A nanobody against the VapC ribonuclease: side chains for a greasy groove with a polar rim

The target is the ribonuclease VapC from Bacteria, the toxin half of a toxin-antitoxin pair. The site poses a mixed chemical problem: helices present a greasy surface, while amide, hydroxyl and charged groups stand around its edge. A binder has to fill the first without leaving the second unsatisfied. The binder here is a nanobody, a single antibody domain that reaches its target mainly through three loops, CDR1, CDR2 and CDR3. Every structure and every outcome described below was computed; nothing was measured in an assay.

Target sequence: MEFTRMNVTALLDTGFLLAVLNADDKWHTACVKALLAEPKPILPDVVLPELAYMILRKGNHKILLSFLSSILNGELKIEKSTDEDLARTAEILEKYADSRIDFVDCVIAAMAERLNIQRIMTIDHRHFRLFQPKHCSYFVIIP
Starting nanobody sequence: QVQLQESGGGLVQPGGSLRLSCAASGTTFIPLSMGWYRQAPGKERELVASIGLRGSTNYAESVEGRFTISRDNVKNTLYLQMNSLKPEDTAMYYCRDEAYDSWGQGTQVTVSS

A model of the two together, with the target as the first chain:
């Protein structure tokens, strides 16, 4: 087994984290267990607007404030997208134009390439399996 | 509204141990940050320990090293393992959901010889 995967980081997407937060989600148990097992989950900044919208829509203002406090207290580390990520995102959007892959997924894929991250925490397994990343053979989809 | 139910309190001798539990229910989203508080007769309610979604913890100085807070996000349950109990730990112990500012009804812990 290659030693380089022992201290594994992973990128979270919106659907995964909503499944963790929502006890009624069919993926709730699987995503909670996966998050507990992950030593260094990273939250891409482009996920925040989708999360905030969905937390307010399905929950309330206090839940969103508590979530922001969790980030500020270091519970989830935020990774900021870069101009290089956006340039790569444009290439990925063009390459997969017929696959209906959304903007945020493309940014996550670009960010994963820049950071040399293979592990993606998502419940949208079909879209991330379509990507052919430049930095590894395939994304490892969690759960 | 979130509903919190504490259990596990009781009478114990100094040096003994107890494990408190708090079951949370009644909300779409699980609590993001939870805590244990205590209130002795004639005193203000004080923080004992708190825990975040991924397990970051904070303890009052008076209990650090003796108490351990933990949570099970699948069962939506909060725990407080209390070891090396002292008479000054005697209090009503409350579970709290920080986001909803919600409290349970409390469970009594009494440490006496």
């Amino acid at each position: 087994m290659e030693f380089t995967r022992m201290n594994v980081t992973a990128l979270l997407d919106t659907g995964f984290l909503l499944a963790v937060l929502n006890a009624d989600d069919k993926w709730h148990t699987a995503c909670v267990k996966a998050l507990l097992a992950e030593p260094k989950p990273i939250l891409p900044d482009v996920v925040l607007p989708e999360l905030a919208y969905m937390i307010l829509r399905k929950g309330n203002h206090k839940i969103l404030l508590s979530f922001l406090s969790s980030i500020l207290n270091g519970e989830l580390k935020i990774e900021k997208s870069t101009d290089e990520d956006l340039a790569r995102t444009a290439e990925i959007l063009e390459k997969y134009a017929d696959s209906r892959i959304d903007f945020v997924d493309c940014v996550i894929a670009a960010m994963a390439e820049r950071l040399n991250i293979q592990r993606i925490m998502t419940i949208d397994h079909r879209h991330f399996r379509l990507f052919q990343p430049k930095h590894c053979s395939y994304f490892v989809i969690i759960p | 509204q979130v509903q919190l139910q504490e259990s596990g309190g009781g009478l114990v001798q100094p040096g003994g141990s107890l494990r408190l539990s708090c079951a949370a229910s009644g909300t779409t989203f699980i609590p993001l940050s939870m805590g244990w508080y205590r209130q002795a007769p004639g005193k203000e309610r004080e923080l004992v320990a708190s825990i975040g979604l991924r397990g970051s913890t904070n303890y009052a100085e008076s209990v650090e090293g003796r108490f351990t807070i933990s949570r099970d996000n699948v069962k939506n349950t909060l725990y407080l393992q209390m070891n090396s109990l002292k008479p000054e730990d005697t209090a009503m112990y409350y579970c709290r959901d920080e986001a909803y500012d919600s409290w349970g009804q409390g469970t009594q812990v009494t440490v006496s010889s």

Residues are numbered sequentially along each chain as shown, not by an antibody numbering scheme. In the starting model, CDR1 supplied most of the greasy contact. The binder's F29 lay against the target's L21, N22, I55, K58, G59 and I63, and its L32 against L21, I63, S66 and F67. I30 paired backbone to backbone with the target's L21. In CDR2, L53, R54 and S56 all bonded to the target's E75, and R54 also reached L35, P41 and the backbone of E38. CDR3 added little beyond Y100 against I63.

The first trial combined F29Y in CDR1 with A99V/Y100W in CDR3. Predicted binding was about the same, so the starting design remained the current lead. Y29 kept the target's L21, N22 and I63 and gained N60, but gave up I55, K58 and G59. V99 settled against S66, and W100 touched K62 as well as I63. Elsewhere, the binder's I30, L32 and V74 each lost a greasy contact. The gains and losses may simply have offset each other, and the trial can't separate the three substitutions.

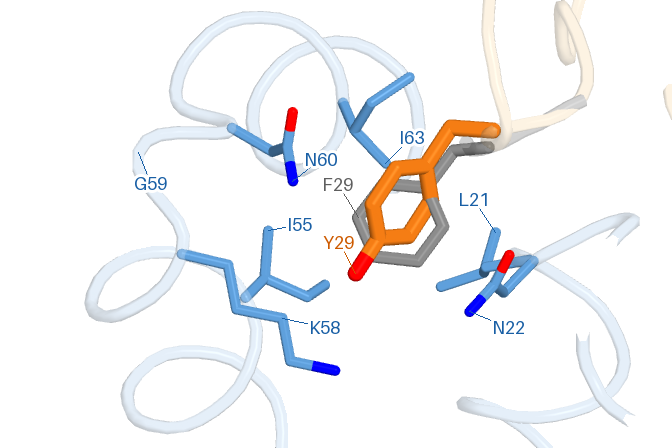
The F29Y substitution, with the old side chain in gray, the new one in orange and target residues L21, N22, I55, K58, G59, N60 and I63 in blue. Dashes in these pictures mark polar contacts in a single prediction; some don't hold up in repeat predictions, and the text doesn't count them.

The next trial made one substitution in CDR1, T28Y. It was a better predicted binder and became the current lead. T28 had only grazed the target's L21, N22, A23 and K58. Y28 formed a hydrogen bond to N22 and lay against both N22 and K58. A likely reason is that tyrosine is large enough to cover this polar edge and still carries a hydroxyl group that suits it.

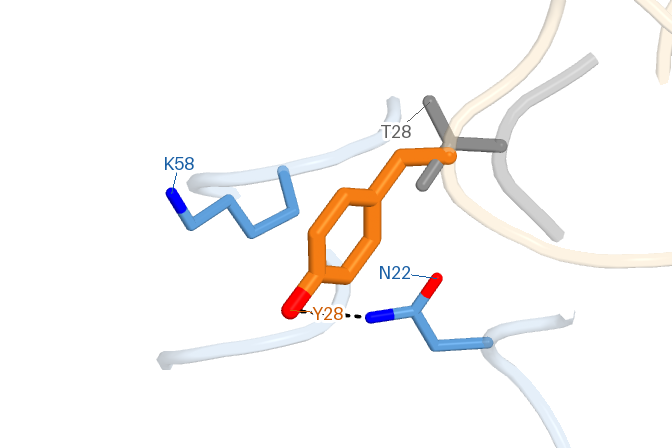
The T28Y substitution beside target residues N22 and K58.

With Y28 in place, L53F in CDR2 was tried together with A99E in CDR3. Computed binding went down, and the current lead stood. F53 kept its backbone hydrogen bond to the target's E75 and reached L35, L36 and L76, while E99 gained a hydrogen bond to S66. But the whole pose shifted: Y28 lost its bond to N22 and its contact with K58, and F29 lost L21. The new contacts may not have repaid those losses, though the pair leaves open which substitution was at fault.

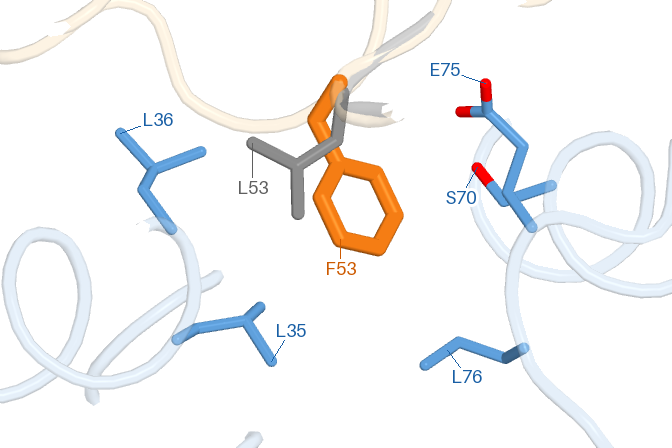
The L53F substitution, with the old binder laid onto the new pose, near target residues L35, L36, S70, E75 and L76.

F29W in CDR1 then came with G52K/G55S in CDR2. The triple variant was less likely to bind, by the model, and was not carried forward. W29 touched the same target residues as F29 had: L18, L21, I55, K58, G59 and I63. K52 gained contact with the target's E75 and a hydrogen bond to the backbone of the target's N73, but S55 lost the backbone bond that G55 had made to E75. Y28 also let go of N22 and K58, turning to A23 and D24. The larger tryptophan may have disturbed its neighbor, but no single substitution can be blamed.

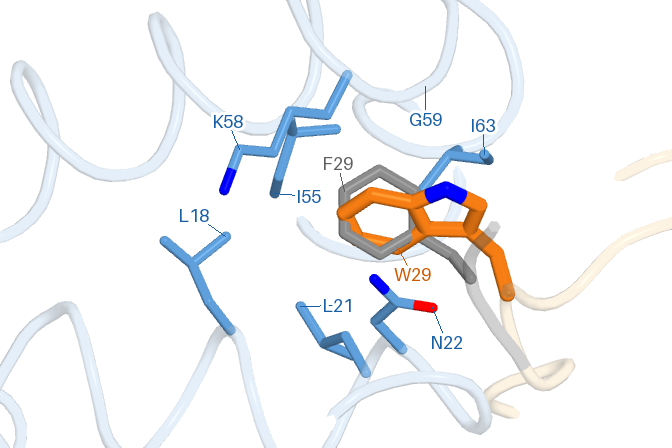
The F29W substitution among target residues L18, L21, N22, I55, K58, G59 and I63.

I30, near the middle of CDR1, was next replaced alone, by I30L. Predicted binding was weaker, and the current lead was kept. Both side chains touched the target's L21 and H28, and the backbone pairing with L21 survived, but L30 lost A23. In CDR2, L53 lost its contact with L21 and S56 its packing against E75. Leucine is as greasy as isoleucine, so the difference probably lies in shape.

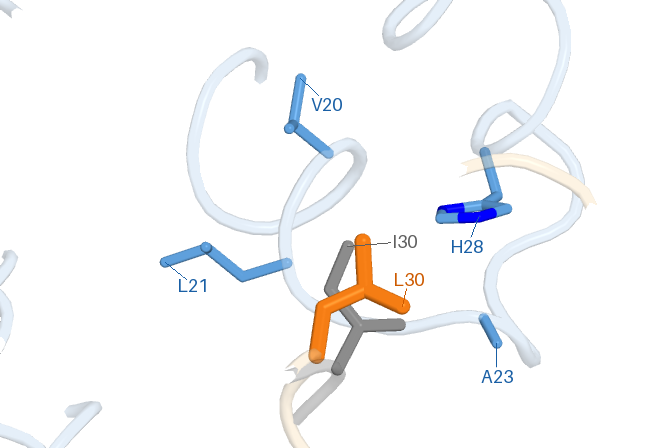
The I30L substitution near target residues V20, L21, A23 and H28.

The same position was then given a smaller side chain, I30V. This too was expected to reduce affinity, and the current lead did not change. V30 kept the backbone pairing with the target's L21 and its contacts with L21 and A23, but no longer met H28. The binder's N73, in the framework, also lost the target's V32. Valine is branched like isoleucine but shorter, which may explain the lost reach.

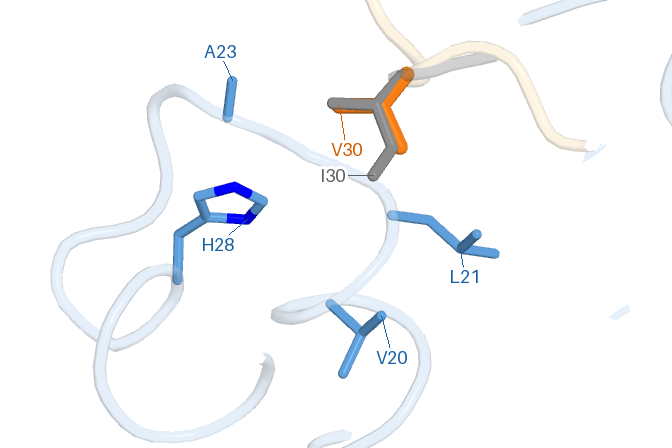
The I30V substitution near target residues V20, L21, A23 and H28.

Attention moved to CDR3 with E98W. The model saw no real difference, so the substitution was not adopted. E98 had made no steady contact with the target, and W98 did little more than brush K62 and S66, although neighboring A99 picked up K62. A large aromatic ring probably adds little where it finds no surface to cover.

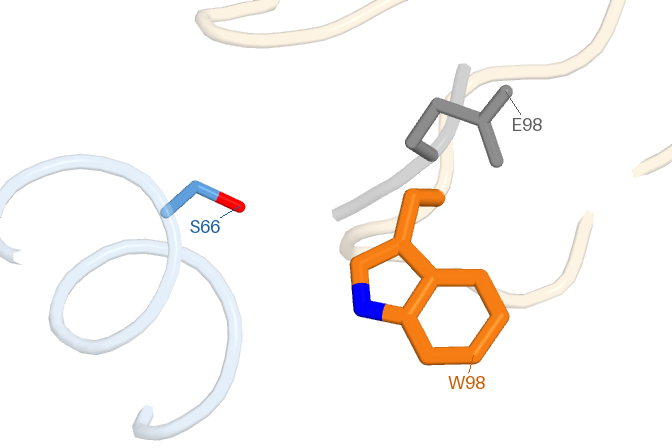
The E98W substitution near target residue S66.

R54Y was tried in CDR2. It was a poorer predicted binder, and R54 stayed. The arginine had touched the target's L35, P41 and E75, with side-chain hydrogen bonds to the backbone of E38 and E75 and a backbone bond of its own to E75. Y54 gained L76 but lost P41 and all of those hydrogen bonds. The added greasy contact probably did not make up for the lost polar ones.

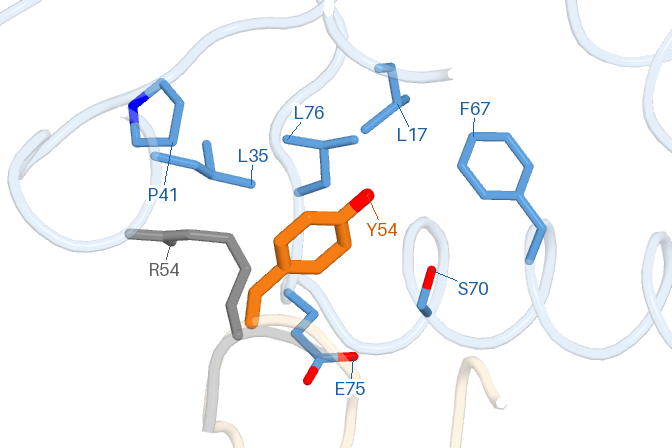
The R54Y substitution among target residues L17, L35, P41, F67, S70, E75 and L76.

One residue earlier in the same loop, L53P was tested by itself. The predicted loss was large, and the current lead held. L53 had touched the target's L21 and formed a backbone hydrogen bond to E75; with P53, the model could not place the binder with any confidence. Proline's rigid backbone may not suit the shape this loop needs.

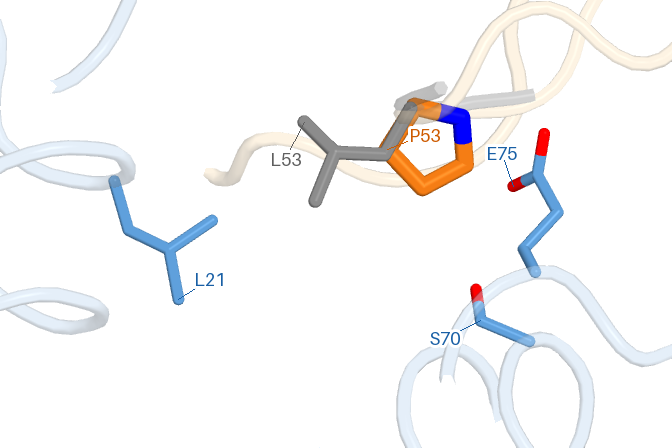
The L53P substitution, with the variant laid onto the earlier design's pose, near target residues L21, S70 and E75.

The following trial paired L32I in CDR1 with L53F in CDR2, without any change at A99. The pair was more likely to bind, by the model, and became the current lead. I32 kept the target's L21, S66 and F67 but lost I63. F53 spread over L17, L21, F67, S70 and L76 and kept its backbone bond to E75. The larger aromatic ring plausibly filled more of the greasy surface, but the two substitutions were not tested apart.

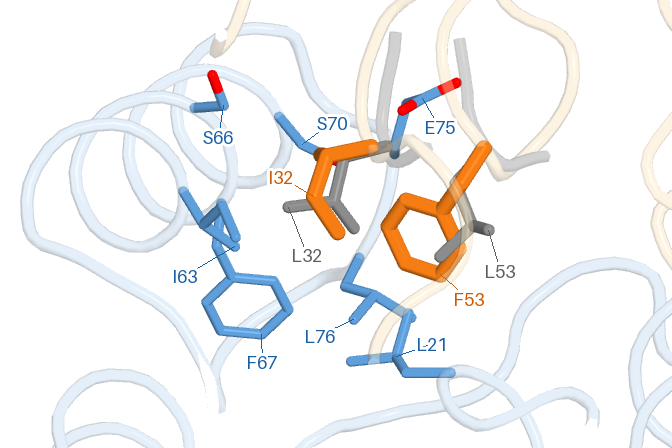
The L32I and L53F substitutions among target residues L21, I63, S66, F67, S70, E75 and L76.

From that design, I32L restored the original CDR1 leucine alongside R54W in CDR2 and A99E in CDR3. Computed binding went up again, and the triple variant became the current lead. L32 regained the target's I63 but lost L21. W54 gave up the arginine's bonds to the backbone of L35, E38 and E75, but touched L35, E75 and L76 and formed a hydrogen bond to S70. E99 bonded to S66 through its side chain and to N60 through its backbone, and lay against K62, whose charge is opposite to its own. F53 shifted too, gaining V20 and L35 while losing F67, S70 and its backbone bond to E75. The joint gain may reflect better use of both the greasy surface and its polar rim; it cannot be assigned to one substitution.

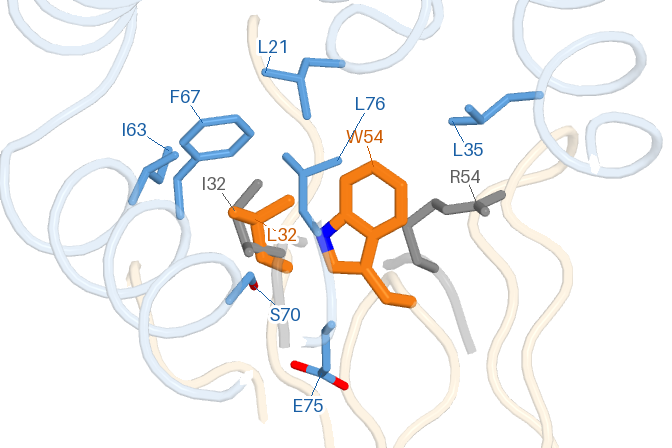
The R54W and I32L substitutions among target residues L21, L35, I63, F67, S70, E75 and L76.

S56T, in CDR2, added a single methyl group. Predicted binding was essentially unchanged, and S56 was retained. T56 kept a side-chain hydrogen bond to the target's E75 but lost the backbone one. Both residues carry a hydroxyl group, which may be why the model hardly distinguished them.

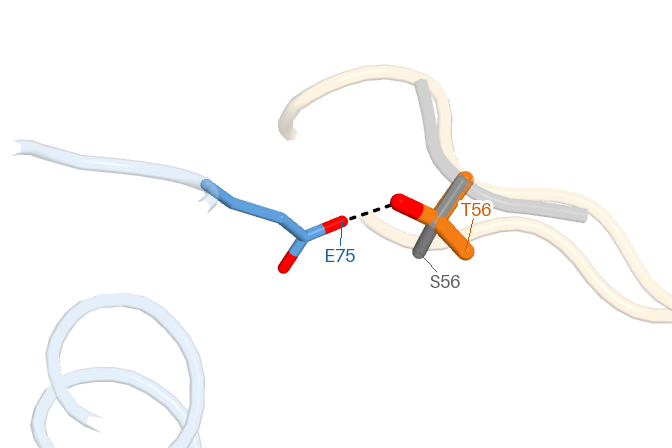
The S56T substitution beside target residue E75.

S33R placed a long, positively charged side chain at the end of CDR1. It made no appreciable difference to computed binding, and the current lead was unchanged. S33 had only skimmed the target's S66, and R33 found no steady partner, so there was little contact to win or lose.

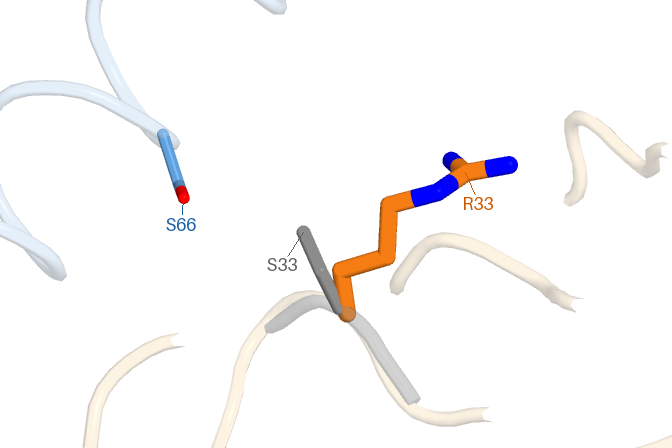
The S33R substitution near target residue S66.

Y28T/I30G in CDR1 were then combined with W54R in CDR2. The triple variant was a far poorer predicted binder and was set aside. T28 and G30 made no steady contact with the target, so the bond to N22 and the backbone pairing with L21 both vanished. R54 reached P41, E75 and the backbone of E38 and P39, but in a different pose. Stripping two side chains from CDR1 may have removed what held the loop in place, though the shares of the three substitutions are unknown.

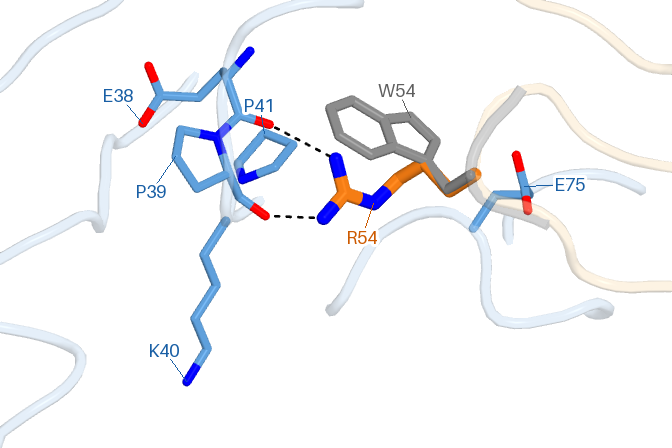
The W54R substitution, with the old binder laid onto the new pose, near target residues E38, P39, K40, P41 and E75.

Y28T returned with E99A, taking both positions back to their starting residues. Predicted binding was much weaker, and the current lead remained. T28 lost the side-chain contacts with the target's N22 and K58, though its backbone paired with A23. A99 kept the backbone bond to N60 and contact with I63, but lost K62 and S66. Losing two polar side chains from the rim is a plausible cause, shared in unknown proportion.

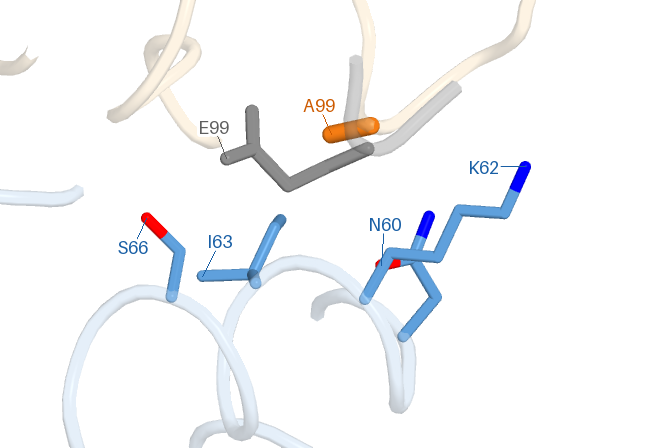
The E99A substitution among target residues N60, K62, I63 and S66.

Y28Q tested position 28 alone. It was expected to reduce affinity, and Y28 was kept. Q28 paired through its backbone with the target's A23 but lost the hydrogen bond to N22 and the contacts with N22 and K58. The binder's V74 also lost its backbone bond to H28. Glutamine is polar but has no aromatic ring, which suggests that polarity alone is not enough here.

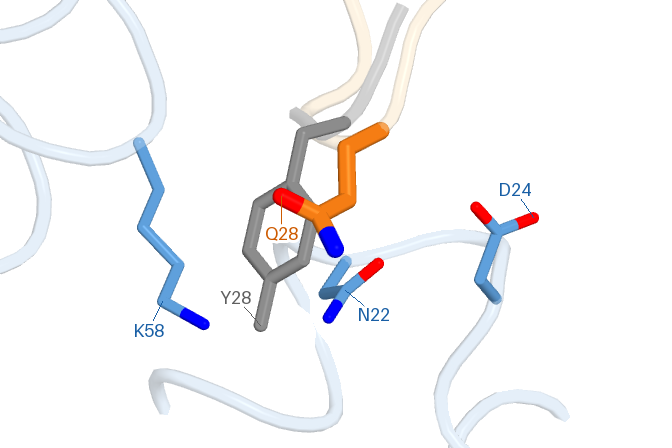
The Y28Q substitution near target residues N22, D24 and K58.

I30L was tried again in this newer background, now with L32P beside it in CDR1. Computed binding fell sharply, and the pair was rejected. L30 kept the backbone pairing with the target's L21 but exchanged side-chain contact with L21 and A23 for H28. P32 held I63 and S66 but lost F67. A new salt bridge between the binder's D101 and the target's K62 did not rescue the design. Proline's rigidity may have added to the cost of changing I30, but the pair does not prove it.

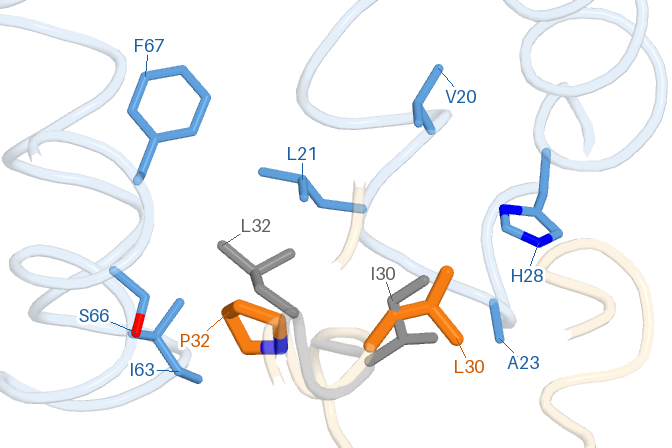
The I30L and L32P substitutions among target residues V20, L21, A23, H28, I63, S66 and F67.

The overall best was therefore the design carrying T28Y, L53F, R54W and A99E relative to the start, with L32 back at its original identity. The model ranked it far above the starting design, with a confidently predicted interface.

Final nanobody sequence: QVQLQESGGGLVQPGGSLRLSCAASGTYFIPLSMGWYRQAPGKERELVASIGFWGSTNYAESVEGRFTISRDNVKNTLYLQMNSLKPEDTAMYYCRDEEYDSWGQGTQVTVSS

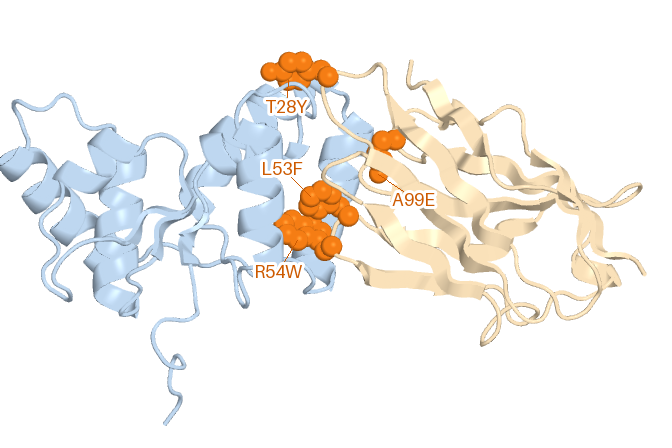
The whole final complex, with the target in pale blue, the binder in pale orange and the side chains that differ from the start as orange spheres.

Taken together, the predictions favor a binder that covers the greasy helices with well-shaped side chains and meets the rim with polar ones. Position 28 wants an aromatic residue with a polar group: tyrosine beat threonine and glutamine in single substitutions, and its contacts were with the target's N22 and K58. Position 30 wants isoleucine, since leucine and valine each did worse alone. F29 is worth keeping for its broad greasy contact, although tyrosine and tryptophan were tried there only in combinations.

Position 32 calls for a greasy side chain against the target's S66 and F67. Leucine and isoleucine both appeared in improved designs, so the choice between them is unsettled. At position 53, phenylalanine is favored with some doubt: it belonged to one pair that lost and another that gained. Proline should be avoided there, and is suspect at 32.

Position 54 depends on its surroundings. Tyrosine was worse than arginine while L53 was present, yet tryptophan entered with a winning combination once F53 was in place, touching the target's L35, E75 and L76 and bonding to S70. Position 99 seems to suit glutamate, near the target's K62 and S66, but it too was only ever tested in company. At position 56, a small hydroxyl side chain facing E75 is enough, whether serine or threonine. Positions 33 and 98 offered little return for large side chains. The safest course, by these predictions, is to preserve Y28 and I30 and to test changes at 32, 53, 54 and 99 one at a time.